Nanobody variants against a bacterial plasmid stabilization system protein

The target was a plasmid stabilization system protein from bacteria.

Target sequence: MKYEFHPAALQEYAEAVEFFAQKDRHQDFIDIIESSIFRVISAPERWPVVQGEIRRYLTPKFSYAILYRVFSDRVVIAAVMSCRRDPNYWQDRLES

Starting nanobody, numbered sequentially rather than by an antibody scheme: EVQLVESGGGLVQPGGSLRLSCAASGFNFYLSLMSWVRQAPGKGLEWIGRISVGSYTKYNPSLKSLVTISRDNSKNTLYLQMNSLRAEDTATYYCAKGPDGVFYWDDDVGDLKYWGQGTTVTVSS

All structures and all effects of sequence changes described here were computed predictions, not measurements.

The D100S mutant, in the binder's CDR3, was predicted to be neutral. Neither Asp100 nor the serine made a steady contact with the target, so the lost charge apparently mattered little. Elsewhere, binder Tyr56 picked up a contact with target Phe38, without evident benefit. The starting design remained the template, the best sequence so far and the basis for the next mutant.

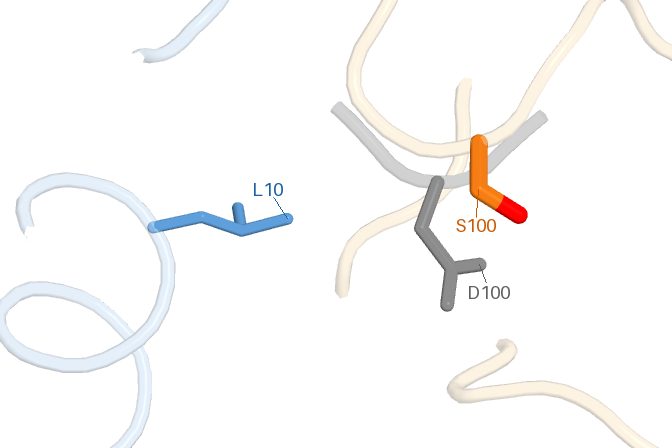
D100S is shown near target Leu10, with the old side chain in gray, the new one in orange and the target in blue. Throughout, dashed lines are the polar contacts of just the one model drawn; some don't hold up in repeat predictions, and the text doesn't count them.

For S52R+D100W+V102S, predicted affinity was lower. In the template, binder Ser52 in CDR2 hydrogen-bonded to Glu34 on a target helix, Asp100 had no steady partner, and Val102 grazed target Tyr3 and Glu4. The mutant could not be placed reliably on the target, so its contacts were unknown. A long arginine may not have fitted where serine did, but any of the three replacements could have been responsible. None was kept.

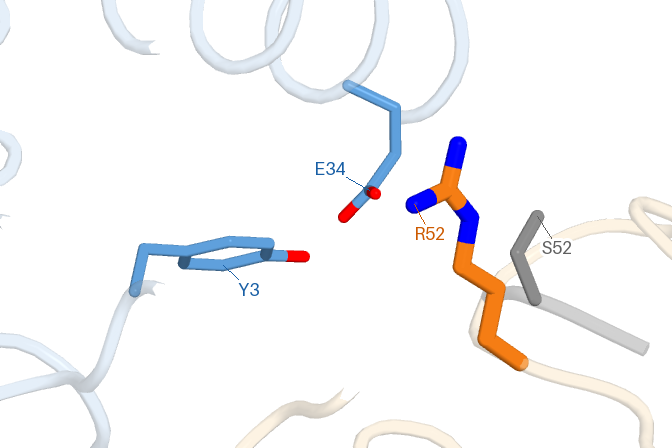
The S52R replacement is shown with target Tyr3 and Glu34.

G54A left predicted affinity about the same. The backbone of binder residue 54 kept its hydrogen bond to target Glu34, and the added methyl group rested against that same glutamate. Binder Val102 also came into contact with target Glu4. The methyl was accommodated, but the extra packing brought no clear advantage in this background, and the template was unchanged.

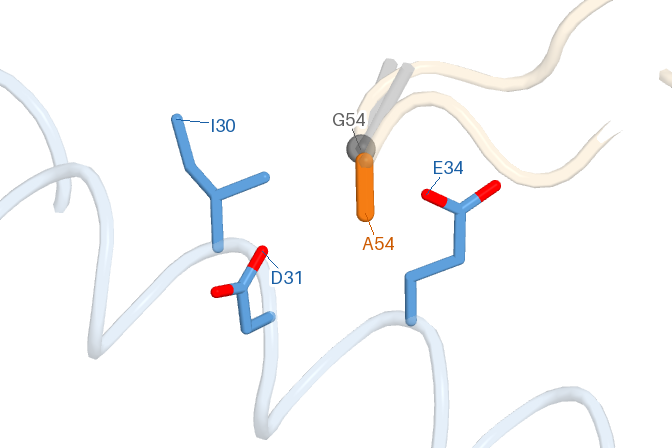
G54A is shown with target Ile30, Asp31 and Glu34.

The combination Y30G+Y56N+D106S was predicted to be neutral. Glycine at binder position 30 in CDR1 gave up the tyrosine's contact with target Val17, and Asn56 only brushed target Glu34, against which Tyr56 had lain. Binder Ser106 just reached target Lys2, whereas Asp106 had made no steady contact. Losing both aromatic rings at no net cost suggested that neither was essential, although the replacements could have offset one another. The mutant was not carried forward.

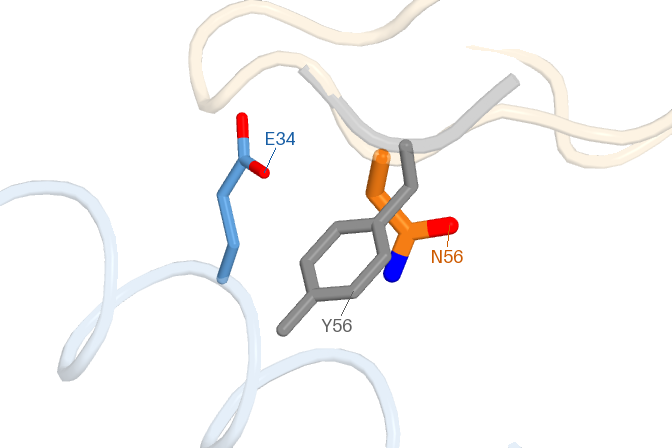
The Y56N replacement is shown beside target Glu34.

Predicted affinity was higher with Y56R. Where the binder's tyrosine had simply leaned on target Glu34, arginine formed a salt bridge with it and also lay against target Phe38. Arginine plausibly suited this stretch of helix because it offers both a positive charge for a carboxylate and a long, flat-tipped side chain for an aromatic ring. Binder Trp105 lost its contact with target Ile41, which did not cancel the gain. This mutant became the template.

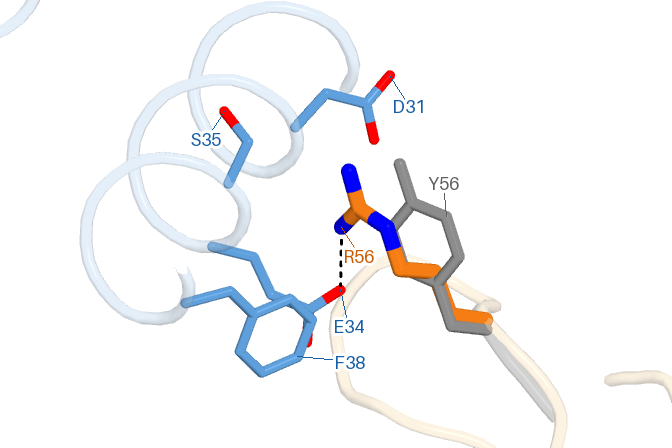
Y56R is shown with target Asp31, Glu34, Ser35 and Phe38.

W105V, in CDR3, was predicted to be beneficial. In the template, binder Trp105 made steady contact only with target Phe38. Valine kept that contact, added packing against target Met1 and Tyr3, and formed a main-chain hydrogen bond with the Met1 backbone. This extended an existing pairing of backbones, in which binder Gly101 bonded to target Phe5 and binder Phe103 to target Tyr3. A compact, beta-branched residue favors an extended chain, and probably fitted the end of the target's strand better than a bulky indole. Val105 joined Arg56 in the template.

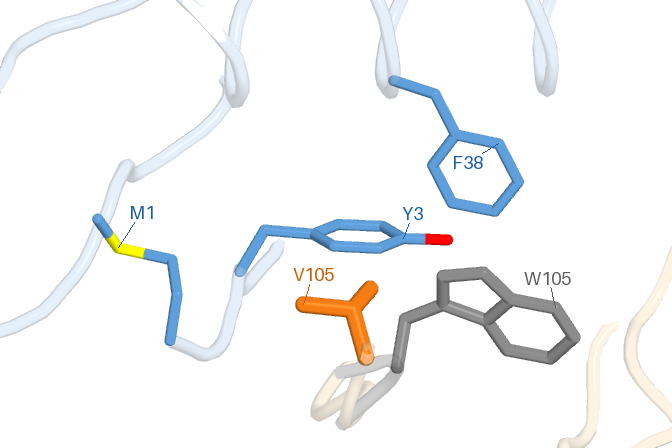
W105V is shown with target Met1, Tyr3 and Phe38.

The N28Q+G101H+V105K mutant was predicted to be strongly deleterious. No dependable model of its complex emerged. Binder Asn28 had been only marginally in contact with target Ala14, but Gly101 and Val105 had bonded to the backbones of target Phe5 and Met1. Histidine might have crowded one end of this pairing, while lysine would have brought a charge among target Met1, Tyr3 and Phe38 at the other. These effects could not be separated, and the template was retained.

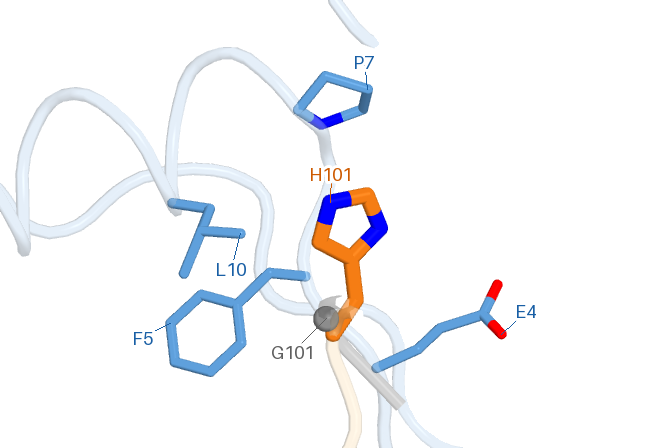
The G101H replacement is shown with target Glu4, Phe5, Pro7 and Leu10.

With L31N+G101N+V105P, predicted affinity was far lower, and the binder's position on the target was uncertain. Binder Leu31 had offered a hydrophobic surface to target Tyr13 and Ala14, which a polar asparagine would match poorly. Asn101 added a side chain where glycine had approached target Phe5. Proline lacks an amide hydrogen and restricts the backbone, so at position 105 it could have disturbed pairing with target Met1. Each was a possible cause, and the mutant was dropped.

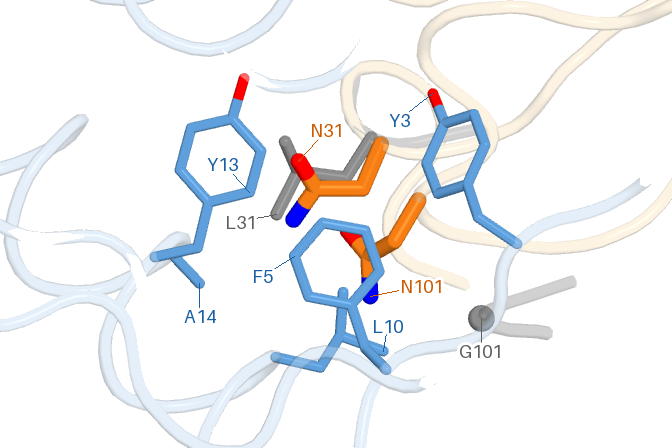
G101N and L31N are shown with target Tyr3, Phe5, Leu10, Tyr13 and Ala14, with the mutant laid onto the template's pose.

N28L+G54A+F103Y gave higher predicted affinity. Binder Leu28, like the asparagine before it, only skimmed target Ala14. Binder Tyr103 preserved the phenylalanine's backbone bond to target Tyr3 and its packing against target Tyr3 and Phe5. The visible addition was the contact of binder Ala54 with target Glu34, yet G54A alone had been neutral in the starting design. The contacts therefore did not establish where the gain came from. All three replacements entered the template.

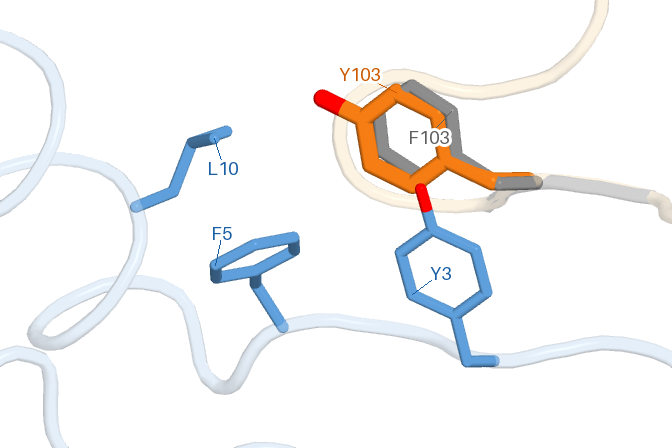
The F103Y replacement is shown with target Tyr3, Phe5 and Leu10.

The reversion A54G was predicted to be deleterious. Glycine kept the backbone hydrogen bond to target Glu34 but lost the packing against it, and binder Val105 no longer rested on target Met1. This isolated a contribution from alanine in the current template. Since the same methyl group had made little difference earlier, its value seemed to depend on the other replacements acquired since the start. Ala54 stayed.

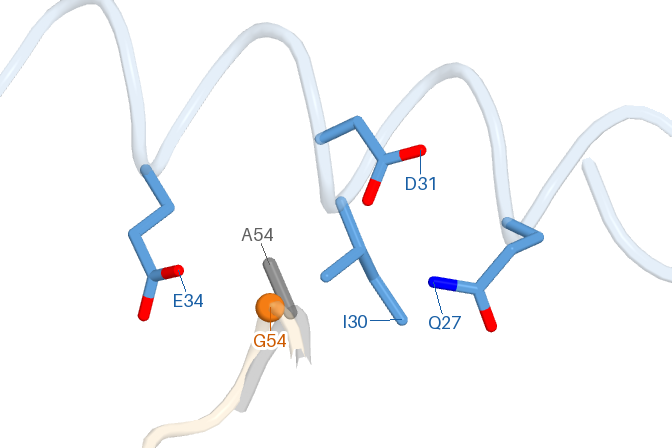
A54G is shown with target Gln27, Ile30, Asp31 and Glu34.

V53E lowered predicted affinity sharply. Binder Val53 had sat against target Ile30 while its backbone hydrogen-bonded to target Glu34. The mutant gave no trustworthy arrangement to inspect, but glutamate would have put a negative charge beside both a hydrophobic side chain and another carboxylate. Lost packing and charge repulsion were thus likely explanations, and valine was kept.

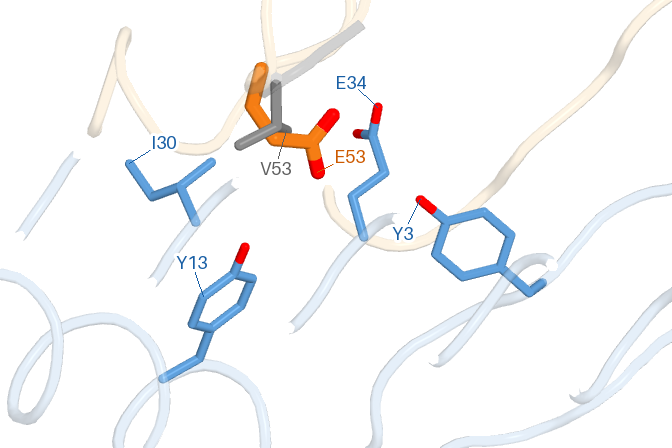
V53E is shown with target Tyr3, Tyr13, Ile30 and Glu34, with the mutant superimposed on the template's pose.

For S52N+R56Q+G101F, the prediction was strongly deleterious. The complex was too uncertain for new contacts to be assigned. In the template, binder Ser52 and Arg56 both engaged target Glu34, and Arg56 also touched target Phe38. Asparagine would have changed the reach of the hydrogen bond, and neutral glutamine could not form the salt bridge. Phenylalanine at 101 meanwhile placed a large ring at the backbone link to target Phe5. No single replacement could be blamed, and none was adopted.

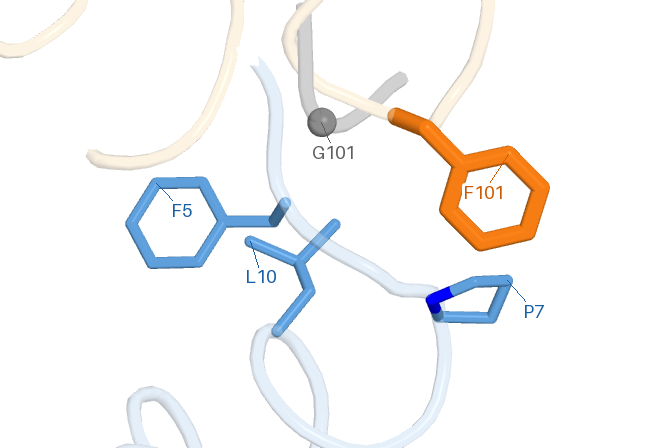
The G101F replacement is shown with target Phe5, Pro7 and Leu10.

G101N on its own had much lower predicted affinity. Binder Asn101 kept the main-chain bond with target Phe5 and even added a side-chain hydrogen bond to that residue's backbone. The losses lay elsewhere: binder Arg56 left target Phe38, binder Tyr104 left target Lys2, and binder Val105 lost its backbone bond to target Met1. Making room for a side chain at 101 appeared to shift the rest of the interface. That reading also fitted the large losses in every combination that had replaced this glycine, which remained in the template.

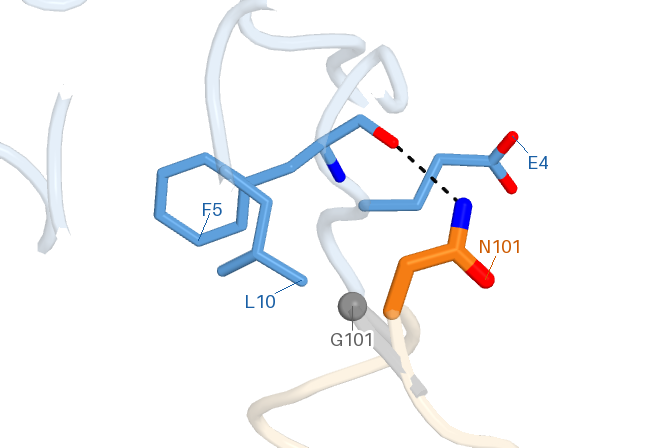
G101N is shown with target Glu4, Phe5 and Leu10.

A54S was predicted to be strongly deleterious. Serine retained the backbone bond to target Glu34, exchanged alanine's packing on that residue for a further hydrogen bond, and touched target Asp31. Binder Val53 gained contact with target Glu34, while binder Val105 lost target Phe38. These changes did not readily explain so large a drop. One possibility was that stripping water from a hydroxyl in this tight, acidic site cost more than the new bond returned. The template kept alanine.

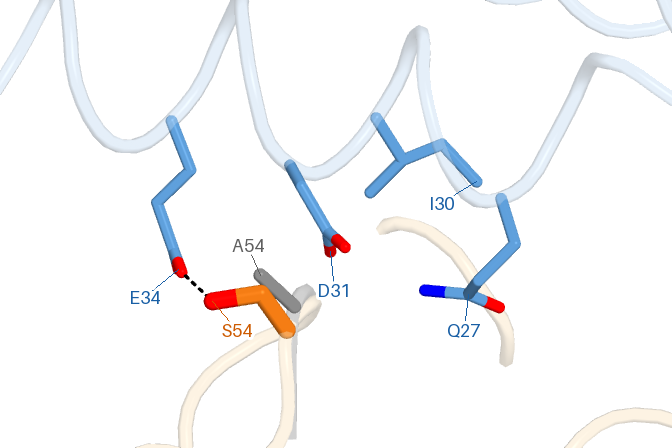
A54S is shown with target Gln27, Ile30, Asp31 and Glu34.

The Y104V mutant had higher predicted affinity. Binder Tyr104 had lain along target Lys2, whereas valine made only glancing contact with target Met1 and Lys2. Farther along CDR3, however, binder Asp111 now packed against Lys2 and formed a salt bridge with it, and binder Asp108 hydrogen-bonded to the Met1 backbone. Removing the ring may have let the acidic part of the loop close in, giving the target's lysine a charged partner. Val104 was taken into the template.

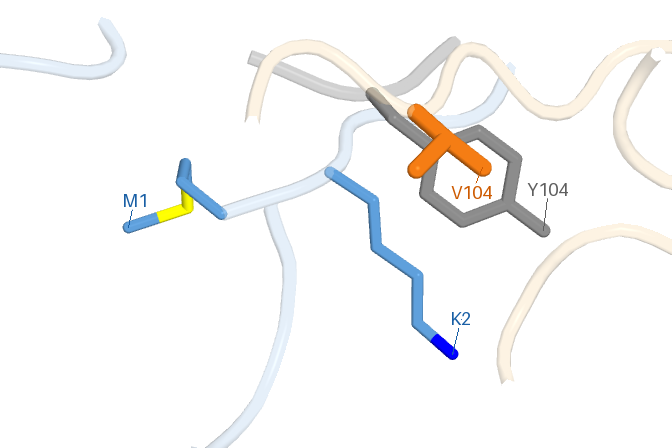
Y104V is shown with target Met1 and Lys2.

V105I was predicted to be neutral. Binder Ile105 still contacted target Tyr3, but lacked valine's packing and backbone bond with target Met1. The contacts did not explain why these losses cost so little. The result suggested that the earlier advantage of valine over tryptophan owed more to a modest, beta-branched hydrophobic shape, which isoleucine shares, than to the Met1 bond itself. Val105 was retained.

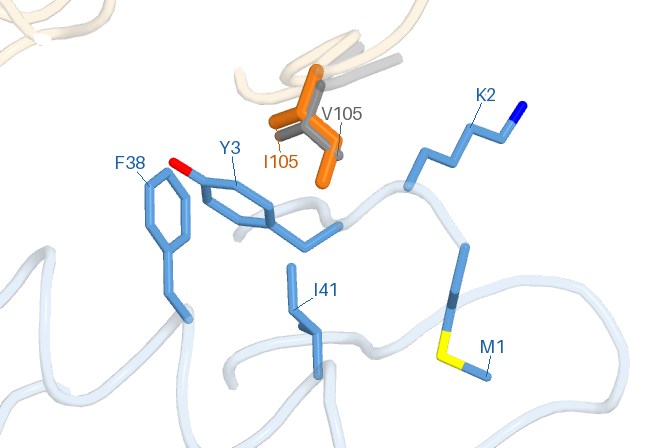
V105I is shown with target Met1, Lys2, Tyr3, Phe38 and Ile41.

Predicted affinity was far lower for V102W. Tryptophan kept the binder valine's contact with target Glu4 and reached target Lys2 as well. In CDR2, though, binder Val53 lost target Ile30, and binder Arg56 lost both its packing on target Phe38 and a salt bridge that it made to target Asp31 in this template. The large ring on the strand side may have tilted the binder away from the helix. The replacement was not kept.

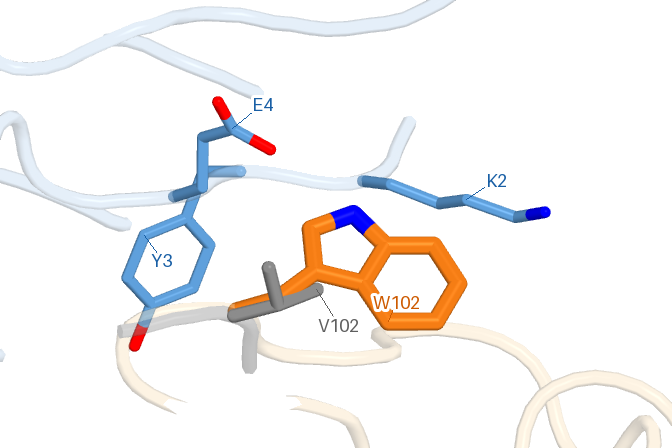
V102W is shown with target Lys2, Tyr3 and Glu4.

L28K made no appreciable difference to predicted affinity. Binder Leu28 had only grazed target Ala14, and lysine lightly touched target Ala14 and Glu18 without forming a salt bridge. The position seemed too peripheral for charge or hydrophobicity to matter much, and the template stayed as it was.

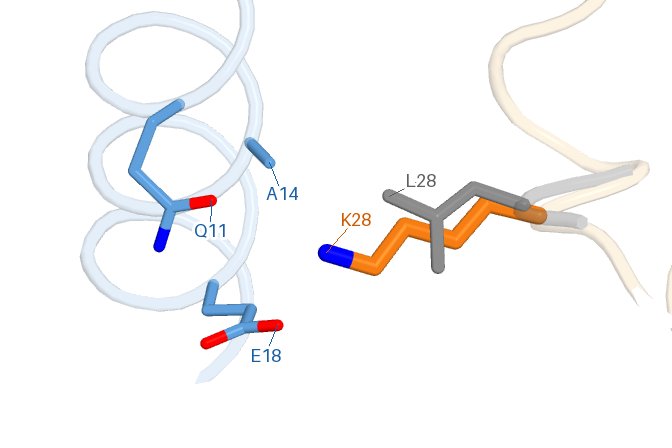
L28K is shown with target Gln11, Ala14 and Glu18.

The best design overall was N28L+G54A+Y56R+F103Y+Y104V+W105V. Its predicted affinity was far higher than that of the starting nanobody, and its interface was modelled with confidence.

Final sequence: EVQLVESGGGLVQPGGSLRLSCAASGFLFYLSLMSWVRQAPGKGLEWIGRISVASRTKYNPSLKSLVTISRDNSKNTLYLQMNSLRAEDTATYYCAKGPDGVYVVDDDVGDLKYWGQGTTVTVSS

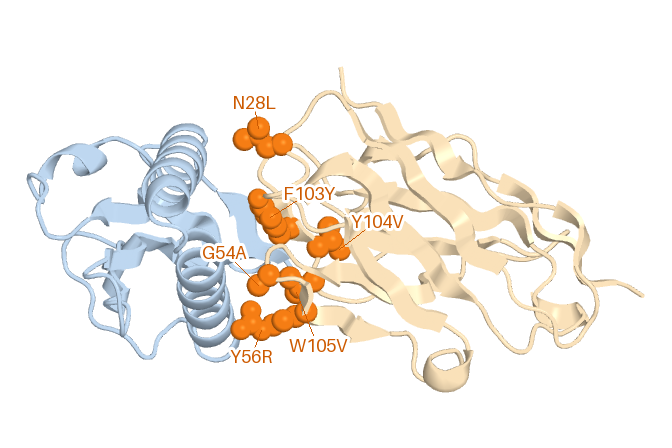
The whole final complex is shown with the target in pale blue, the binder in pale orange and the side chains that differ from the start as orange spheres.

Taken together, the predictions favored a binder that held the target's N-terminal strand and the helix around Glu34 at the same time. Along the strand, binder positions 101, 103 and 105 paired with the backbones of target Phe5, Tyr3 and Met1. The preferred pattern in CDR3 was glycine at 101, a compact residue such as valine at 102, an aromatic ring at 103 against target Tyr3 and Phe5, and valine or isoleucine at 105. Valine was favored over tyrosine at 104, probably because it let binder Asp108 and Asp111 reach target Met1 and Lys2.

At the helix, the favored CDR2 surrounded target Glu34 with hydrogen bonds from Ser52 and the backbones of residues 53 and 54. It had a hydrophobic valine at 53 against target Ile30, alanine at 54, and arginine at 56 to pair with target Asp31 and Glu34 while lying on Phe38. In CDR1, binder Leu31 covered target Tyr13 and Ala14, although its role was never tested alone, and positions 28 and 30 appeared more tolerant, as did 100 in CDR3.

The predictions argued against replacing binder Gly101, and against an acidic residue at 53, serine at 54 or tryptophan at 102 or 105. Extra local contacts were a poor guide: G101N, A54S and V102W each added some, lost others elsewhere and had much lower predicted affinity, whereas smaller side chains at 104 and 105 were predicted to be beneficial.